# Mutating a nanobody against a Micromonospora anti-anti-sigma factor

The surface this nanobody covers is helical, with leucine and methionine side chains lying alongside serines, a histidine, an aspartate and several arginines. It belongs to an anti-anti-sigma regulatory factor from Micromonospora.

Target: MSRMTCEVREGSPVTVVRLHGGLDLSSMRSVHRALDRCLVAQPDALVVDLGDVTVRDRLALSVFAAAARRAAGWPAVPFVLCAPPPEAASWLAESTAGRAVPVRRDVAEAARTAGAPPRPAYGPGWSP

Starting nanobody: EVQLVESGGGLVQAGGSLRLSCVASGITISDDILAWYRQPPGNERDWVATIIGGETGYADSVKGRFTVSRDNAKNTLYLQMNSLEPEDTATYYCWDLDTEIWGQGTLVTVSS

Here is the predicted structure of the unmutated complex.
Amino acid sequence: MSRMTCEVREGSPVTVVRLHGGLDLSSMRSVHRALDRCLVAQPDALVVDLGDVTVRDRLALSVFAAAARRAAGWPAVPFVLCAPPPEAASWLAESTAGRAVPVRRDVAEAARTAGAPPRPAYGPGWSP
Amino acid sequence: EVQLVESGGGLVQAGGSLRLSCVASGITISDDILAWYRQPPGNERDWVATIIGGETGYADSVKGRFTVSRDNAKNTLYLQMNSLEPEDTATYYCWDLDTEIWGQGTLVTVSS
């Protein structure tokens, strides 16, 4: 059973956190702490890559809803999940908490769109 | 100020039961992610149980023996511990994910 680890690539327009290993209730604290450290740094946007995550307990996915809520607080950080494994994708689609969390197919798509949303002076389509 | 205060620890014989309480102040616990951890003597804190909304989950070592619950009216988290074994001896802490606050802990000693 692999441990949960994280790899952080700080950058602009996005910071990417890639998570590795098993997600269950015992690993939620380490994920929460990693995401909190990234959010406190106030990146232009935070992308969380779930492509190498095994979901062992769907209830632990609530850590991402909690992170999204903190990211939306002042000062807001655009927050996006990407590459969810099937169990996470189901949770994102089916639960009230998960439906509130932005998701993209992969890091490249998330990076292109995550830097765009906080544009208070302009409407949709401004960014390119 | 946010505080979590554990109580209910003590000395109990193997096979016995104990109920721990964690009273919260400064937050409303009804929708928070809350957990119990324990720290055996000379060891790191280990996860025991988590409650999220109405759902619960447990470490394999305590499944079937421990039950986590909350009473929203009393703003209190509980851990019911049954069929206690000497390996359950530890200081038990409650923890709130959103605030990252720990309580001060309550010592449980299980004698053979």

Every structure and outcome here is computed, with nothing measured in a lab. Numbering runs sequentially along each chain, without an antibody scheme. Mutations are always in the binder, and each variant is compared with the incumbent, the best design so far.

## T50K

Q: T50, in CDR2, rests against target L25. Is T50K expected to keep, gain or lose binding?

A: It is likely to lose a great deal. No reliable complex emerges, perhaps because a long, charged lysine suits this nonpolar contact poorly.

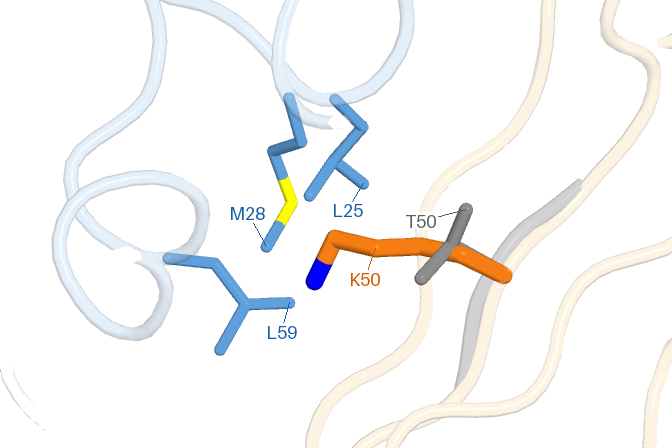
T50K laid onto the earlier pose, with the old side chain gray, the new one orange and target L25, M28 and L59 blue. Each close-up shows one of several predicted models, with close polar atoms joined by dashes; a bond that most other predictions lack is treated as absent in the text.

## I33L+G57N

Q: I33, in CDR1, contacts target M28 and S62, while G57, in CDR2, grazes target L25. Does I33L+G57N hurt binding?

A: Yes, predicted binding suffers badly, and the binder's placement becomes uncertain. Either altered branching at 33 or added bulk at 57 could be responsible.

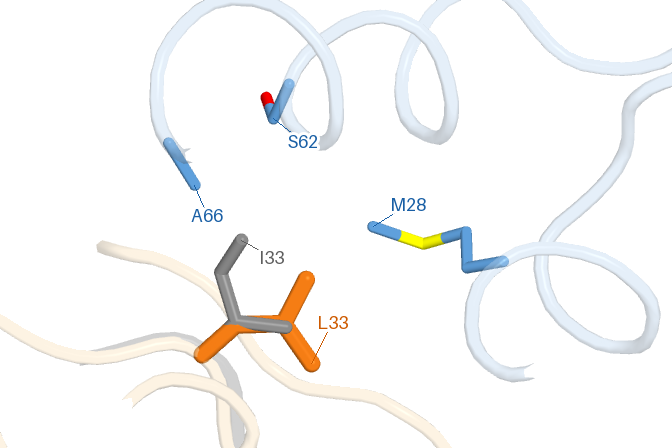
I33L laid onto the earlier pose, near target M28, S62 and A66.

## L97A

Q: L97, in CDR3, lies against target H32 and hydrogen-bonds to it through the backbone. Is L97A expected to enhance or reduce affinity?

A: It is expected to reduce it sharply. No convincing pose remains. Alanine keeps the backbone groups, so the leucine's nonpolar bulk probably matters.

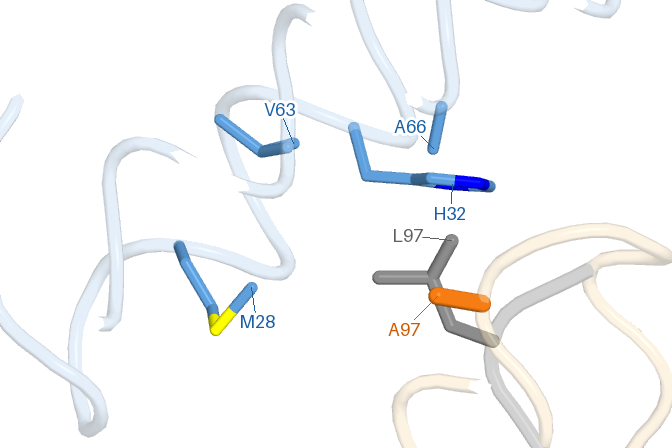
L97A with target M28, H32, V63 and A66.

## D98H

Q: D98, in CDR3, forms a salt bridge with target R69. Would D98H make the binder better?

A: Probably not; it looks worse. Histidine only brushes target H32, and the lost charge pairing is the likely cost.

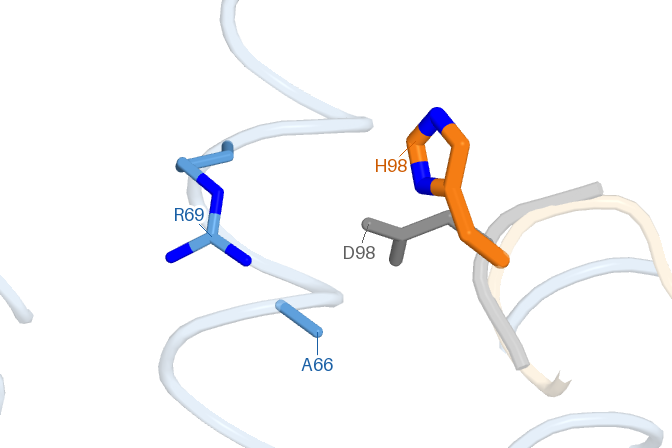
D98H with target A66 and R69.

## T56S

Q: T56, in CDR2, lightly touches target L59. Will the target be bound less tightly after T56S?

A: No, more tightly, according to the prediction, and this variant becomes the incumbent. Serine makes the same glancing contact, which leaves the gain unexplained.

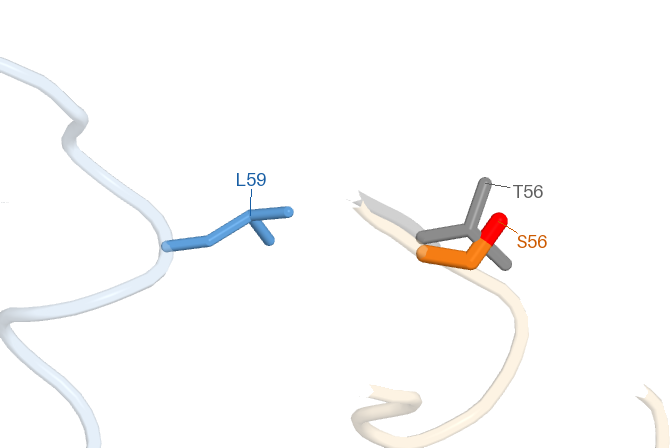
T56S beside target L59.

## T28D

Q: The binder's T28, in CDR1, has no lasting contact with the target. Does the binder attach better after T28D?

A: No, it is predicted to attach about as before, so T28D is dropped. Aspartate makes no steady contact either. Elsewhere, binder W95 and E100 gain contacts with target H32 and D36, respectively, while binder L97 loses its backbone hydrogen bond.

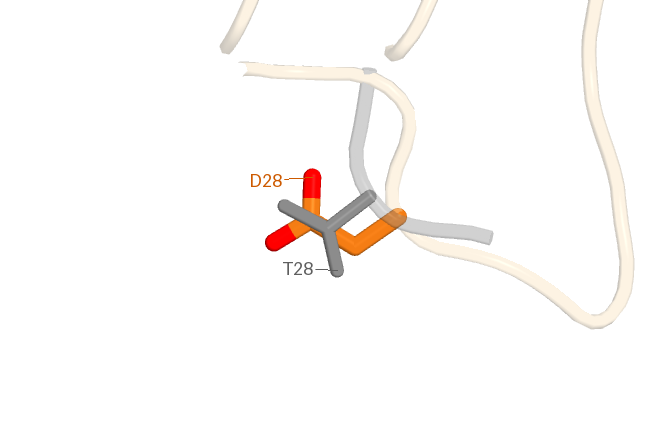
T28D, with no target residue close enough to draw.

## T50L+D98G

Q: Binder T50 meets target L25, and binder D98 pairs with target R69. Should we expect T50L+D98G to keep, gain or lose binding?

A: A heavy loss is likely, with no dependable pose. Removing the salt bridge is a plausible cause, as with D98H, but the larger residue at 50 may contribute.

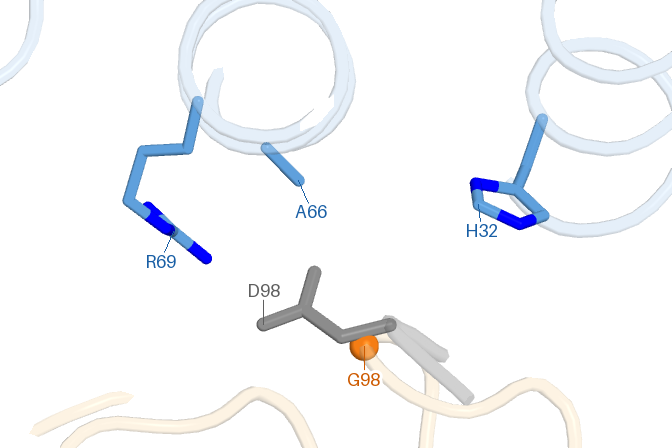
D98G laid onto the earlier pose, near target H32, A66 and R69.

## E55I+D98Y

Q: E55, in CDR2, leans on target L59, and binder D98 bridges to target R69. Before we order E55I+D98Y, does it harm binding?

A: Yes, computed binding suffers severely. The complex is too uncertain to read. Tyrosine cannot supply the negative charge, though its effect is inseparable from that of E55I.

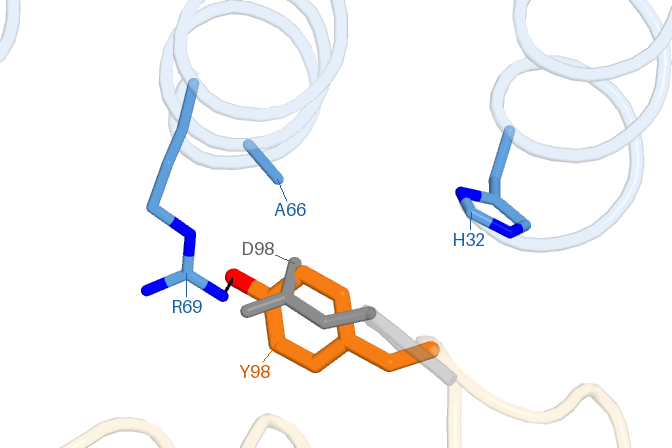
D98Y with target H32, A66 and R69.

## G54S+T99N

Q: Neither G54 in CDR2 nor T99 in CDR3 steadily touches the target. Is G54S+T99N expected to be affinity-enhancing or affinity-reducing?

A: It is expected to be enhancing, and both mutations join T56S in the incumbent. Neither new residue makes steady contact, but binder W95 now reaches target H32. One or both may help indirectly by adjusting loop shape.

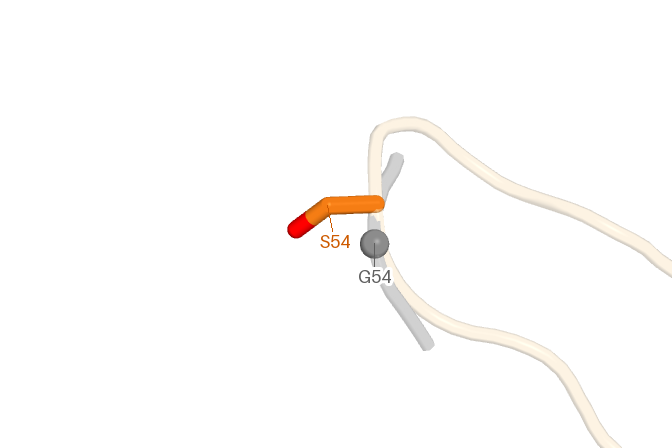
G54S, with no target residue within drawing range.

## E100M

Q: E100, in CDR3, sits against target H32 and hydrogen-bonds to it. Would E100M improve the binder?

A: Probably not; the prediction is worse. Methionine contacts target H32 and D36 but loses the hydrogen bond, which packing apparently cannot replace.

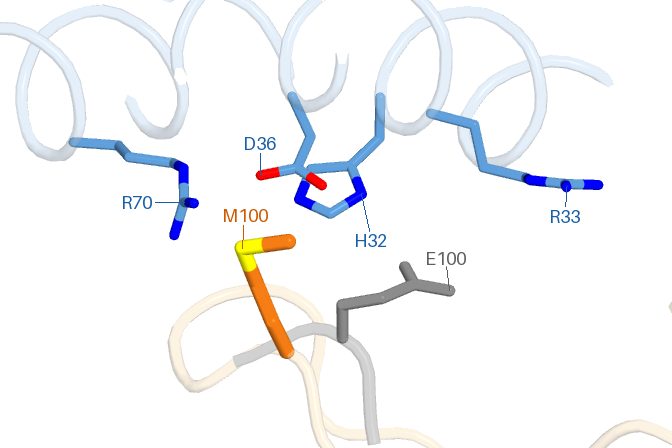
E100M with target H32, R33, D36 and R70.

## G57A+L97I

Q: Binder G57 skims target L25, and binder L97 presses on target H32. Will G57A+L97I loosen the grip?

A: Yes, the modelled grip is far looser, with no trustworthy pose. The added methyl at 57 may crowd its surroundings, or isoleucine's branching may fit poorly at 97.

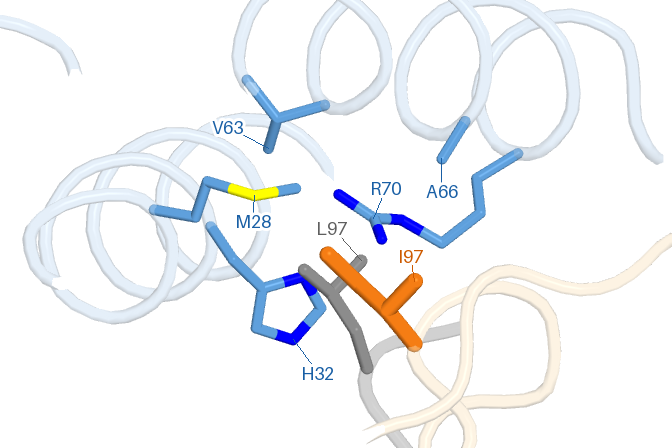
L97I with target M28, H32, V63, A66 and R70.

## E100F

Q: Binder E100 offers target H32 both packing and a hydrogen bond. Does the binder attach better after E100F?

A: No, it is predicted to attach much less well, and its position is unclear. Phenylalanine cannot make that hydrogen bond, and its rigid ring may be harder to accommodate than methionine.

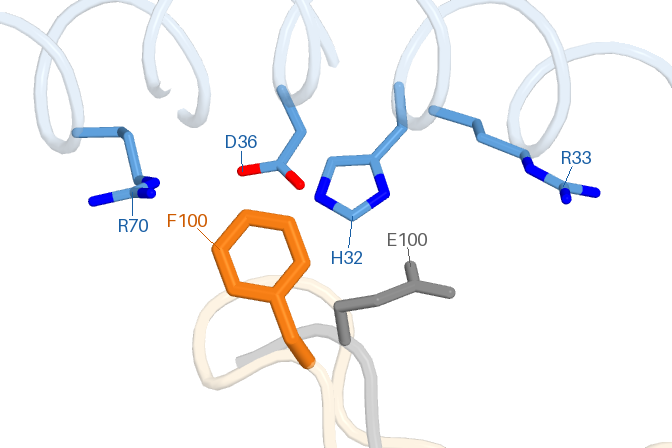
E100F with target H32, R33, D36 and R70.

## I33F

Q: Binder I33 nestles against target M28 and S62. Is I33F likely to keep, gain or lose binding?

A: It is likely to lose a lot. No credible arrangement appears, suggesting that the ring is too large for this spot.

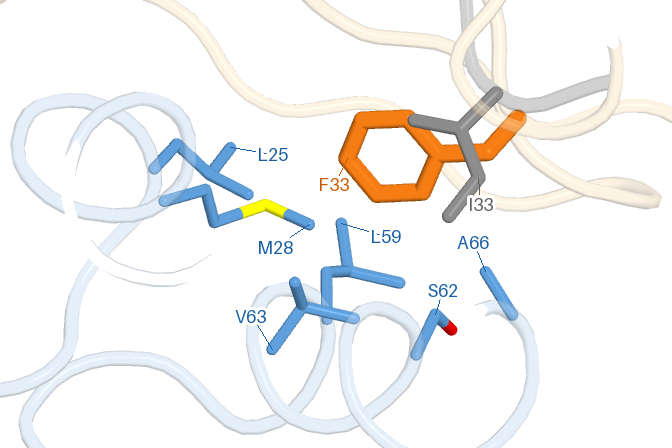
I33F with target L25, M28, L59, S62, V63 and A66.

## I33S

Q: I33S puts a small polar residue where isoleucine meets target M28 and S62. Does it hurt binding?

A: Yes, predicted binding suffers. Serine only grazes target S62. Binder L97 picks up target A66, but that seems insufficient to replace the nonpolar contact with target M28.

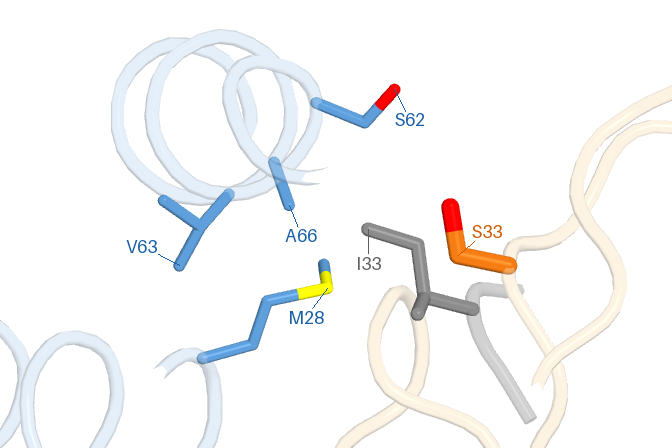
I33S with target M28, S62, V63 and A66.

## I33T+S56A

Q: Binder I33 contacts target M28 and S62, while binder S56 brushes target L59. Should I33T+S56A raise or lower affinity?

A: It is expected to lower it greatly. Threonine scarcely reaches target M28, while alanine still brushes target L59. Weaker packing at 33 would fit the I33S result, although S56A may share the blame.

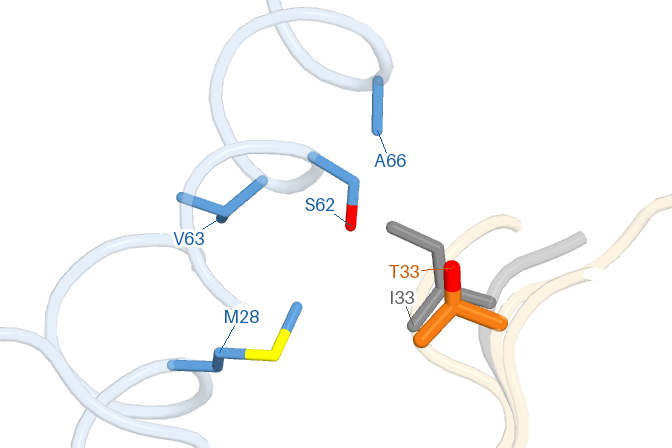
I33T with target M28, S62, V63 and A66.

## G57Y

Q: Binder G57 makes only faint contact with target L25. Would G57Y give a better binder?

A: Probably not; it looks far worse, with no well-defined complex. The position may lack room for a side chain, or may need glycine's backbone flexibility.

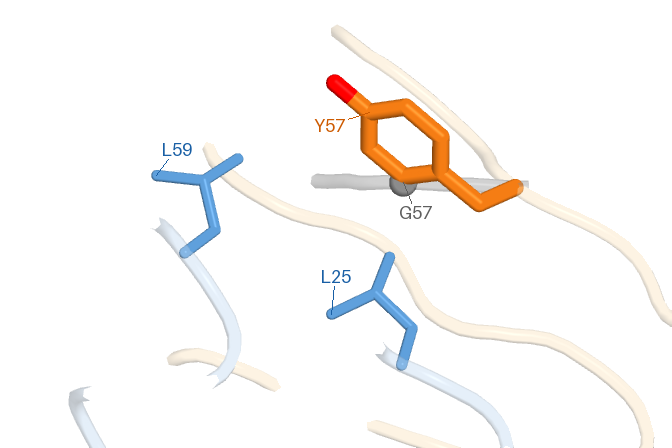
G57Y with target L25 and L59.

## E100D

Q: E100D shortens the acidic side chain that touches and hydrogen-bonds to target H32. Will the target be held less tightly?

A: No, it is predicted to be held more tightly, and E100D joins the incumbent. Aspartate keeps both interactions, despite lying near the like charge of target D36. The contacts do not explain the gain, though a shorter chain may be easier to hold in place.

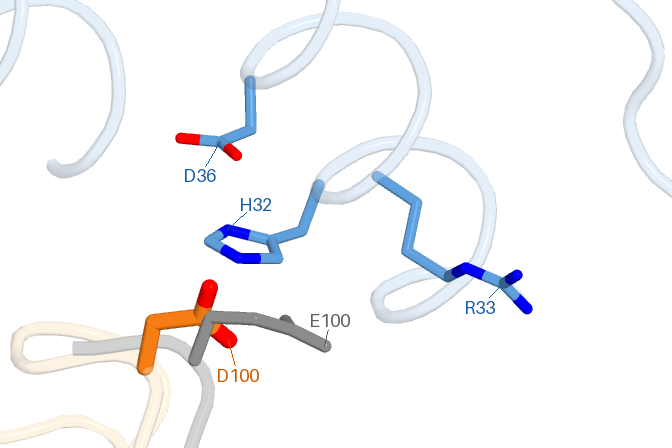
E100D with target H32, R33 and D36.

## S56T

Q: Binder S56 just reaches target L59, and S56T restores the starting residue. Does the binder attach better?

A: No, predicted attachment is about the same, so serine stays. Threonine makes the same light contact. The earlier advantage of serine may depend on the surrounding sequence, or partly reflect variation between predictions.

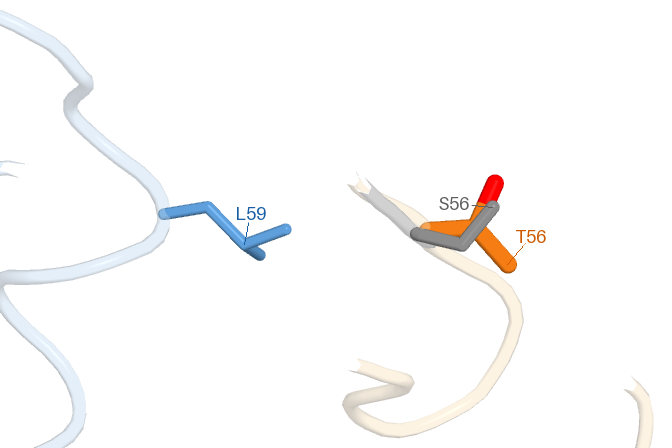
S56T beside target L59.

## The final design: G54S+T56S+T99N+E100D

The best design carries these four mutations. It is predicted to bind far better than the starting nanobody, with a confidently modelled interface.

Final sequence: EVQLVESGGGLVQAGGSLRLSCVASGITISDDILAWYRQPPGNERDWVATIIGSESGYADSVKGRFTVSRDNAKNTLYLQMNSLEPEDTATYYCWDLDNDIWGQGTLVTVSS

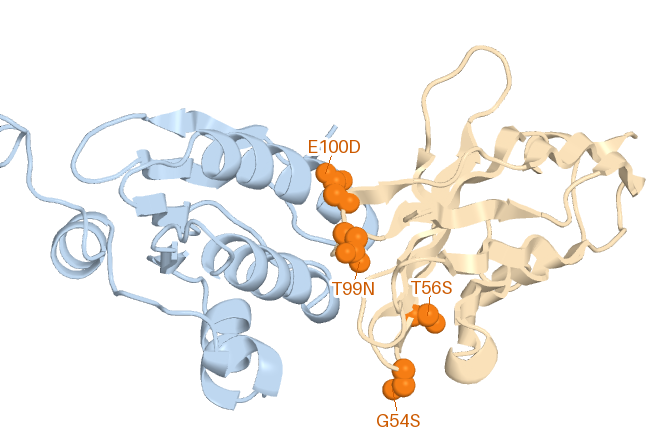
The final complex, with the target pale blue, the binder pale orange and the side chains that differ from the start as orange spheres.

## What this target wants

The predictions favor nonpolar side chains of the right size: isoleucine at binder position 33 against target M28 and S62, and leucine at 97 against target H32. They also favor two acidic residues in CDR3, D98 to pair with target R69 and D100 to hydrogen-bond to target H32. At the margins, binder S54 and N99 are favored as a pair, while either serine or threonine serves at 56 in the final design.

Binder T50 and W47 cover target L25, binder I52 and E55 meet target L59, and binder Y37, W95 and W102 gather around target R29. Of these, only T50 is mutated alone, so the preferences of the others remain open.

The predictions argue against lysine at 50, a ring or small polar residue at 33, shrinking 97, and giving up the acid at 98 or 100. They also favor leaving glycine at 57, even though it hardly touches the target.